# Substitutions in a nanobody against the Glu S.griseus protease inhibitor

The starting design is a nanobody (VHH) that sits with its framework and all three CDR loops against a helix and adjoining loops of its target, the Glu S.griseus protease inhibitor of flowering plants. Every structure and outcome here comes from computational prediction, and none from a binding experiment.

Starting design: QVQLQESGGGLVQAGGSLRLSCAASGSISGVLAMTWYRQAPGKQREWVATMLTDGDLLYASSVEGRFTLSRDNAKNTVYLQMNSLKPEDTAVYYCNLLTKKGPYWGQGTQVTVSS

Target: MTDVCSDTGKSSWPELVGISGEVAVQIIVRENPKVRSTIVKEGMMVTMDFRCDRVRVWVDKYGIVKDIPQIG

A model of the two together, with the target as the first chain:
Amino acid sequence: MTDVCSDTGKSSWPELVGISGEVAVQIIVRENPKVRSTIVKEGMMVTMDFRCDRVRVWVDKYGIVKDIPQIG
Amino acid sequence: QVQLQESGGGLVQAGGSLRLSCAASGSISGVLAMTWYRQAPGKQREWVATMLTDGDLLYASSVEGRFTLSRDNAKNTVYLQMNSLKPEDTAVYYCNLLTKKGPYWGQGTQVTVSS
């Protein structure tokens, strides 16, 4: 792993798996104000790039966080 | 560690009101959010409303305008005021306290709204 994002603060939120994605995005931006967070529904197409200021919150069809949110 | 007790559920006619309480006790640290979820028999758990640590309030669209969160800091208690209740609000309501160590759940309180 190459960490090109020095000093980004908290970069991973394993504690948010299993909660509402709506809640998760709000917690993420409060814990790390340098990032933006958005919900991504399973099956949605996303860009293949990497960003140091983005946290995608992957949710199942019920809106529940299914993967650990992290910067990328 | 942390214990949550929900109260205030019951049977009410459509159009009525109830106030749910979630009292937290124990060694509480690292709080991220307090959330109400609900679950009707045979259905998936549904997010209802959340109070974030900074006091911001979030509501599911199905309850916004009808349900209101508030808190009493002196008692470590969060309230869910439920107005204009509908039969589809019938469910067991669960209080969830999300901390840096993960979630804690109450046992739930039954809300039944008759037509």

Residues are numbered sequentially along each chain, not by an antibody scheme. In the binder's framework, Y37 and R45 hydrogen-bond to the backbone of target S20 and G18, respectively, Q44 rests on target Y62, and W47 covers target S20, E22 and V23. In the CDRs, L32 meets target I27, T50 target V23, L58 target Q26, and L98 target I19. Target R30 lies against binder L52 and forms salt bridges with binder D54 and D56.

Each mutant is made from, and compared with, the best design so far, called the incumbent. All substitutions are in the binder.

## 1. S29T+L52F

S29T+L52F comes out ahead in the prediction and becomes the incumbent. Where L52 reaches only target R30, F52 spreads across target V23, Q26, I27 and R30. Binder L98 gains target I27, while binder D54 and L58 lose some packing. Position 29 has no steady contact before or after, so the aromatic ring is the likelier cause, though it is not tested alone.

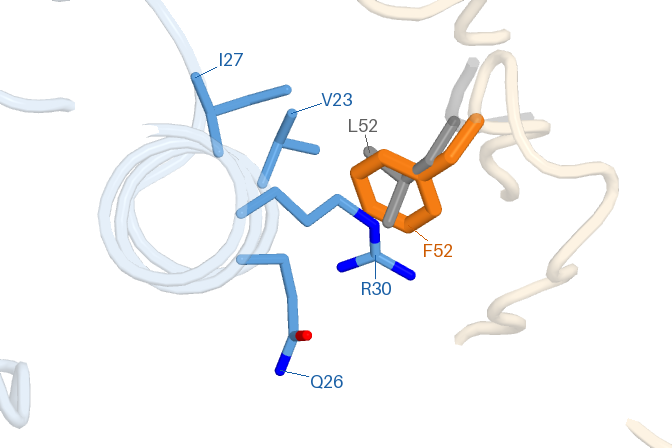
L52F beside target V23, Q26, I27 and R30, with the old side chain gray, the new one orange and target residues blue. The close-ups each come from a single predicted structure, whose polar contacts are dashed; the text goes by what most predictions agree on, which may be fewer bonds.

## 2. L32I

Computed binding goes down sharply with L32I. The incumbent's leucine touches target I27 and E31, whereas isoleucine keeps only I27, and binder L98 loses target L16 and I27. Branching nearer the backbone may disturb the fit of this patch.

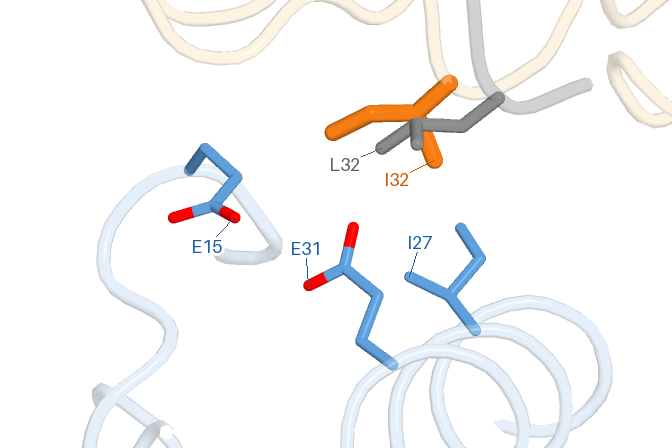
L32I with target E15, I27 and E31.

## 3. L32K

The L32K mutant is a better predicted binder and is carried forward. Lysine preserves the packing against target I27 and E31 and adds salt bridges to target E15 and E31. Its hydrocarbon stem appears to stand in for leucine while its charged tip pairs with both acids, apparently outweighing repulsion from nearby target K10.

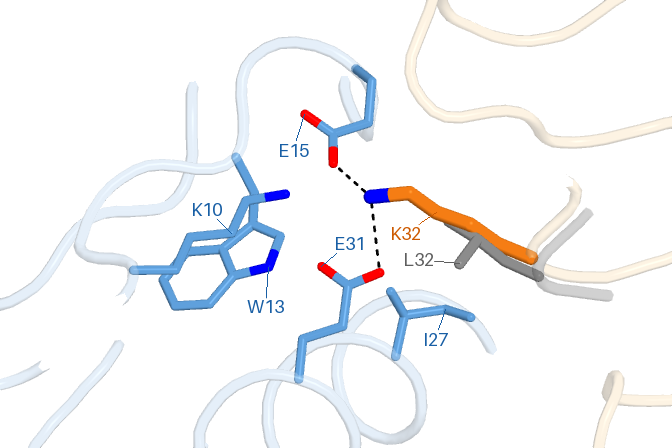
L32K among target K10, W13, E15, I27 and E31.

## 4. K32I+A33E

K32I+A33E falls far behind in the prediction. The nanobody adopts a different pose: I32 lies on target I64, both lysine salt bridges are gone, and E33 hydrogen-bonds to target S20, whereas A33 only grazes target I27. Either substitution could drive the move.

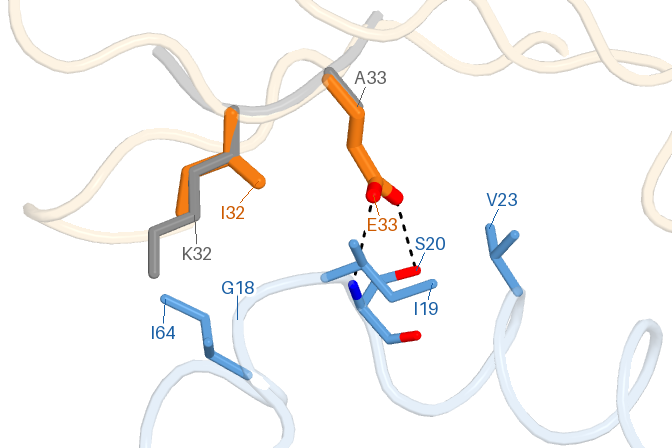
K32I+A33E near target S20, V23 and I64, with the old binder laid onto the new pose.

## 5. T50R+G102I

T50R+G102I is expected to hurt binding severely. In the incumbent, T50 sits on target V23 and G102 scarcely reaches target E15; the mutant cannot be placed reliably. Arginine may be too large and polar for the space beside that valine, although I102 could contribute.

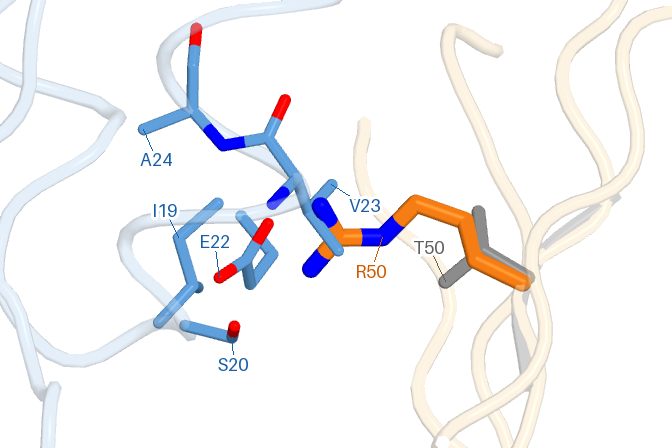
T50R near target S20, E22 and V23, with the mutant laid onto the incumbent's pose.

## 6. D56F+L98I

D56F+L98I gives a poorer predicted binder. F56 lies against target R30 but cannot form aspartate's salt bridge. I98 retains target I19 and I27 and loses target L16. Either the lost charge pair or the reduced hydrophobic contact could explain the decline.

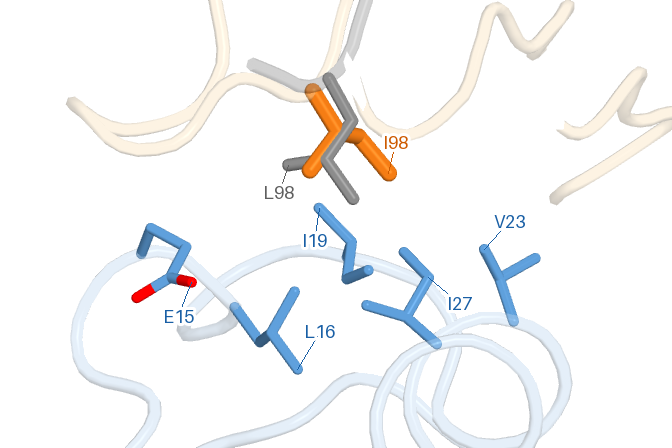
L98I with target L16, I19 and I27.

## 7. T50H+P103H

With T50H+P103H, computed binding drops steeply. Polar rings replace T50, on target V23, and P103, on target I19, and no dependable pose emerges. Histidine may suit these nonpolar surfaces poorly, but the two effects cannot be separated.

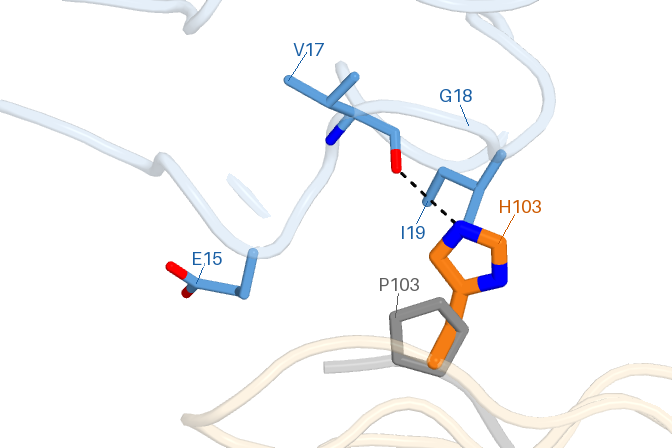
P103H beside target E15, V17, G18 and I19.

## 8. D54L+G102D

The prediction puts D54L+G102D far behind the incumbent. L54 gives up the salt bridge to target R30 and finds no lasting contact in exchange. D102, like glycine, only brushes target E15, but brings a like charge near it. Both changes are plausibly unfavorable for electrostatic reasons.

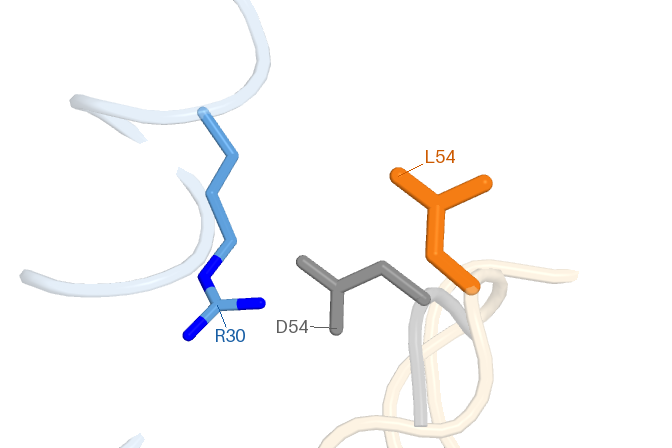
D54L and target R30.

## 9. K32N+D54G+P103M

K32N+D54G+P103M is a much poorer predicted binder, and its placement is uncertain. It removes the side chains that bridge to target E15, E31 and R30, along with the proline on target I19. With so much lost at once, no single substitution can be blamed.

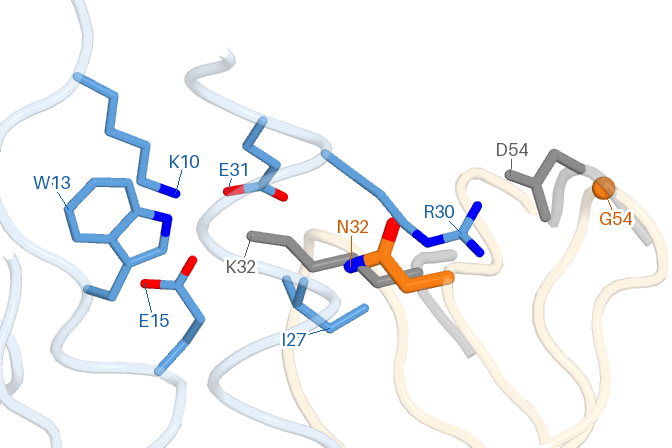
K32N+D54G with target E15, I27, R30 and E31.

## 10. K32L+K100R

Computed binding goes down with K32L+K100R. Leucine keeps target I27 and E31 in contact but forms no salt bridges, and binder P103 leaves target I19. R100 pairs with target E31, whereas K100 merely skims target E15; this new bridge seems too little to compensate.

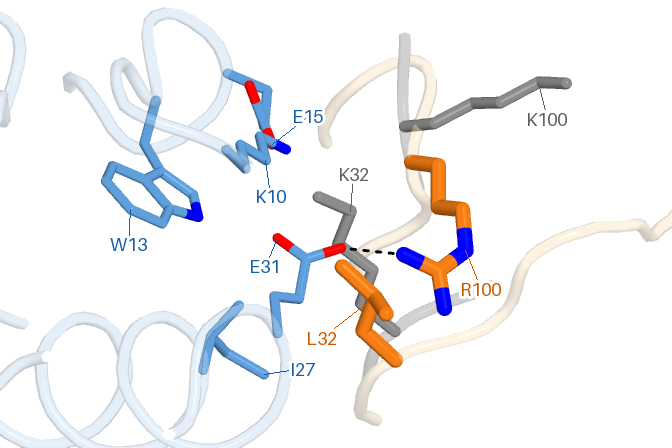
K32L+K100R near target E15, I27 and E31.

## 11. K32L+T53D

K32L+T53D comes out behind in the prediction. The bridges to target E15 and E31 again disappear, and binder L98 and P103 both lose target I19. Position 53 makes no stable contact as either residue. Two declines sharing K32L support the value of the lysine.

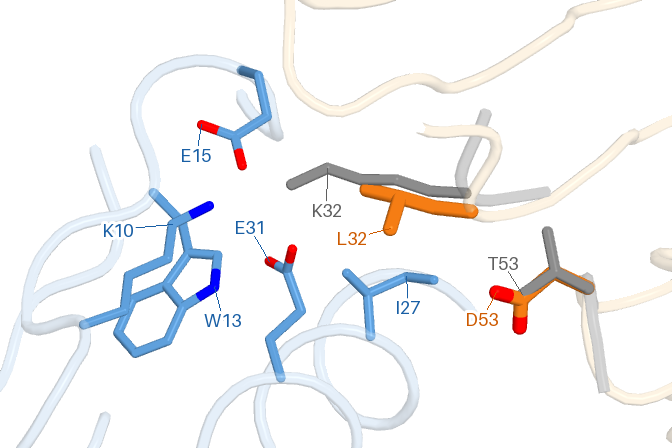
K32L+T53D with target E15, I27 and E31.

## 12. K32R+T50K+T99M

K32R+T50K+T99M is expected to hurt greatly, and yields no trustworthy pose. Arginine conserves the charge at position 32, and the original T99 hardly touches target E15. Suspicion therefore falls on T50K, another large polar replacement beside target V23, though the other two are not cleared.

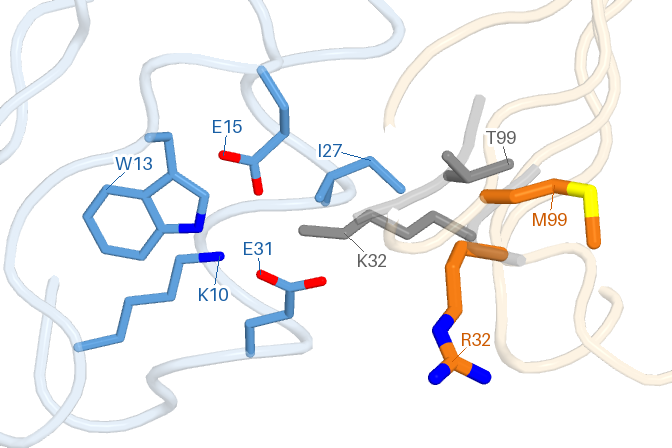
K32R+T99M near target E15, I27 and E31, with the mutant laid onto the incumbent's pose.

## 13. T50V+K101S+G102R

Computed binding goes up with T50V+K101S+G102R, which becomes the incumbent. Valine, close to threonine in size, touches target V23 more lightly, and positions 101 and 102 remain marginal to target E15. The gains lie elsewhere: binder W47 hydrogen-bonds to target E22, binder L58 regains target Q26, and binder L98 reaches target E15. The interface may settle a little differently, but the contacts do not reveal which substitution is responsible.

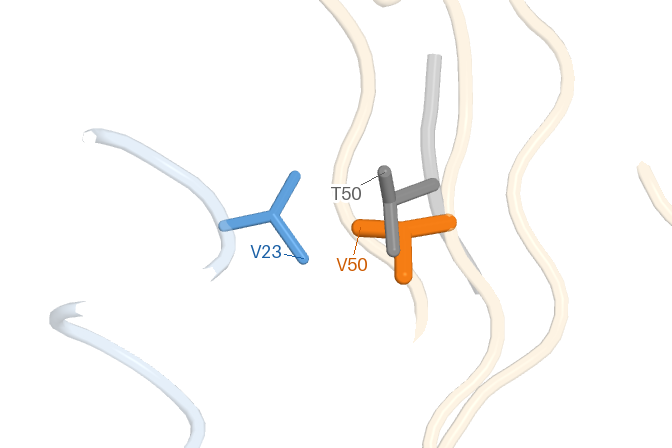
T50V beside target V23.

## 14. F52W+D54Y+K100R

F52W+D54Y+K100R trails far behind in the prediction and has no reliable bound position. Tryptophan may overfill the place of F52 on target Q26, I27 and R30, while tyrosine removes a charge paired with that arginine. The role of K100R, at the edge of the site, is unresolved.

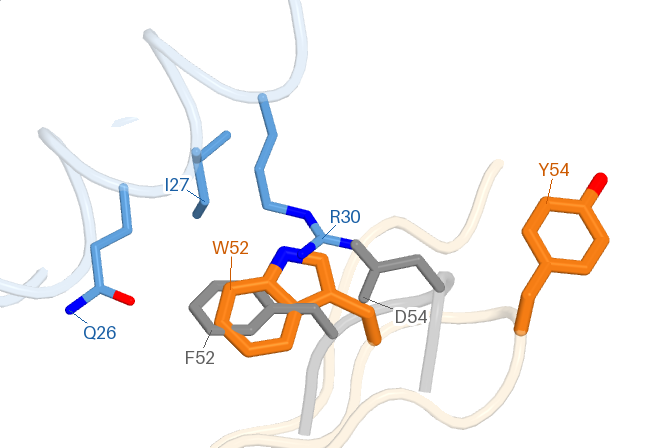
F52W+D54Y with target Q26, I27 and R30.

## 15. K32W+D54Y

K32W+D54Y makes a far poorer predicted binder, again without a credible pose. Bulky neutral rings replace the partners of target E15, E31 and R30. Lost charge pairing, crowding or both could account for this.

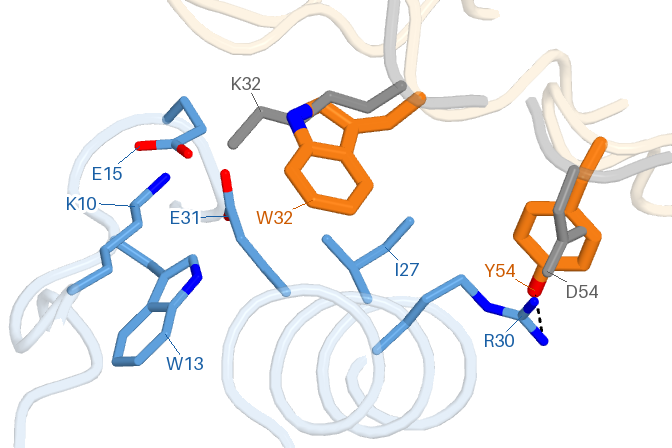
K32W+D54Y among target E15, I27, R30 and E31.

## 16. L98F+R102G

L98F+R102G sends computed binding far down and leaves the pose undetermined. In the incumbent, L98 nestles among target E15, L16, I19 and I27, where a rigid ring may not fit. R102 has little contact with target E15, but losing its charge could also matter.

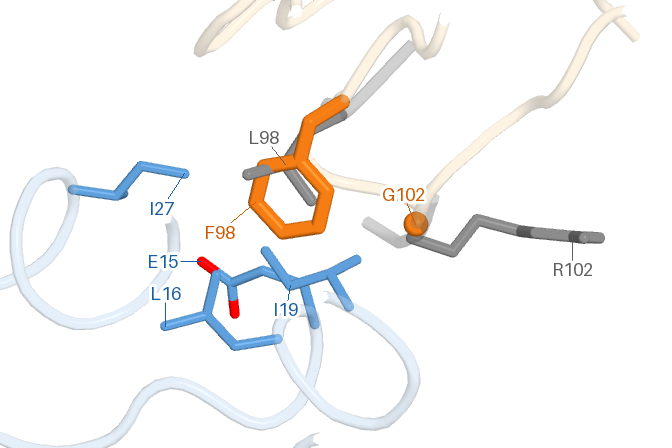
L98F+R102G with target E15, L16, I19 and I27.

## 17. F52Q

On its own, F52Q is expected to hurt badly. Without the ring lying across target Q26, I27 and R30, the nanobody is no longer placed with confidence. As leucine supports a pose and glutamine does not, this position probably needs a hydrophobic surface.

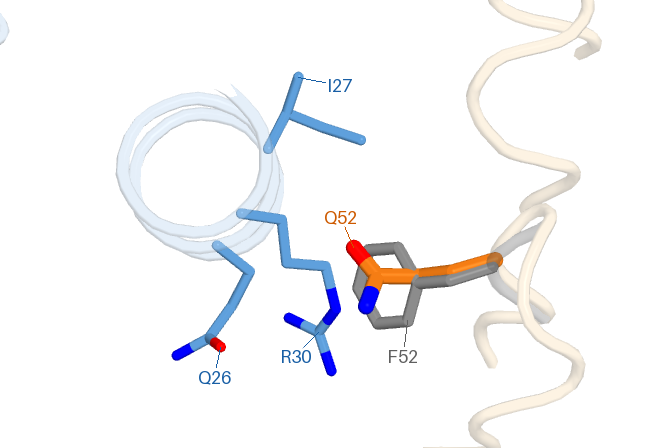
F52Q beside target Q26, I27 and R30, with the mutant laid onto the incumbent's pose.

## 18. K32Y

K32Y comes out far behind in the prediction. Tyrosine keeps the packing on target E15, I27 and E31 but trades the salt bridges for hydrogen bonds to target K10, E15 and E31. Binder K100 gains a bridge to target E31, while binder L98 loses target E15 and binder P103 loses target I19. Neutral hydrogen bonds seem a poor replacement for lysine's charge.

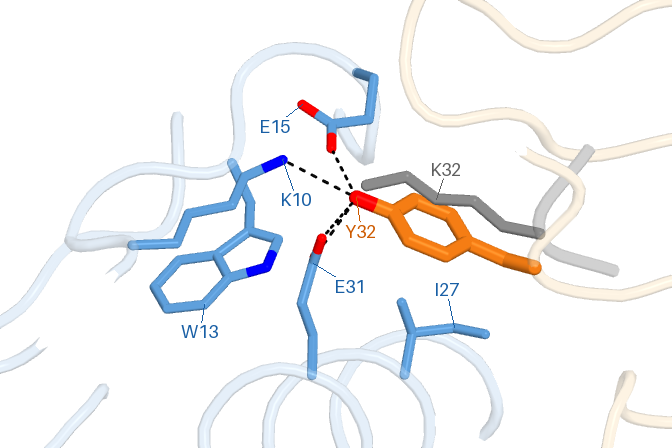
K32Y among target K10, W13, E15, I27 and E31.

## The resulting design

The best design is mutant 13, which carries S29T+L32K+T50V+L52F+K101S+G102R. It is a far better predicted binder than the starting design, and its interface is modelled with moderate confidence.

Final design: QVQLQESGGGLVQAGGSLRLSCAASGSITGVKAMTWYRQAPGKQREWVAVMFTDGDLLYASSVEGRFTLSRDNAKNTVYLQMNSLKPEDTAVYYCNLLTKSRPYWGQGTQVTVSS

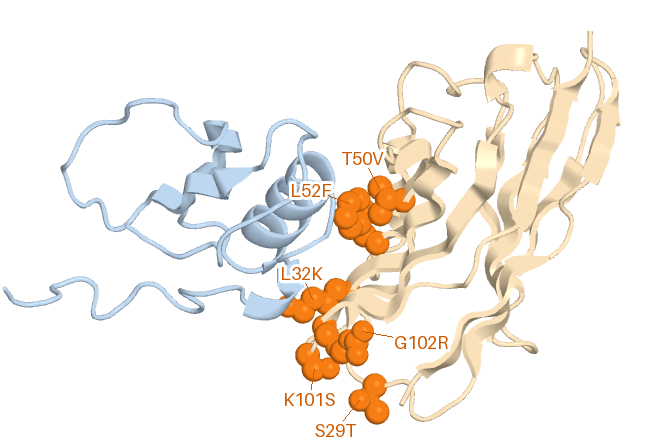
The whole final complex, with the target pale blue, the binder pale orange and side chains that differ from the start as orange spheres.

## What this target wants from a binder

The predictions favor hydrophobic contact flanked by complementary charges. At binder position 32 they prefer lysine, which lies on target I27 and pairs with target E15 and E31; this is the only gain isolated by a single substitution. They favor phenylalanine at 52 against the target helix, leucine at 98 on target L16, I19 and I27, and aspartates at 54 and 56 for target R30. Position 50 appears to need a small side chain such as valine or threonine. Binder P103 covers target I19, and binder Y37, Q44, W47 and L58, which are never varied, complete the interface.

The clearest things to avoid are isoleucine or tyrosine at 32 and glutamine at 52. On the less direct evidence of combined substitutions, the predictions also disfavor large polar residues at 50, tryptophan at 32 or 52, replacement of binder L98 or P103, and removal of either aspartate facing target R30.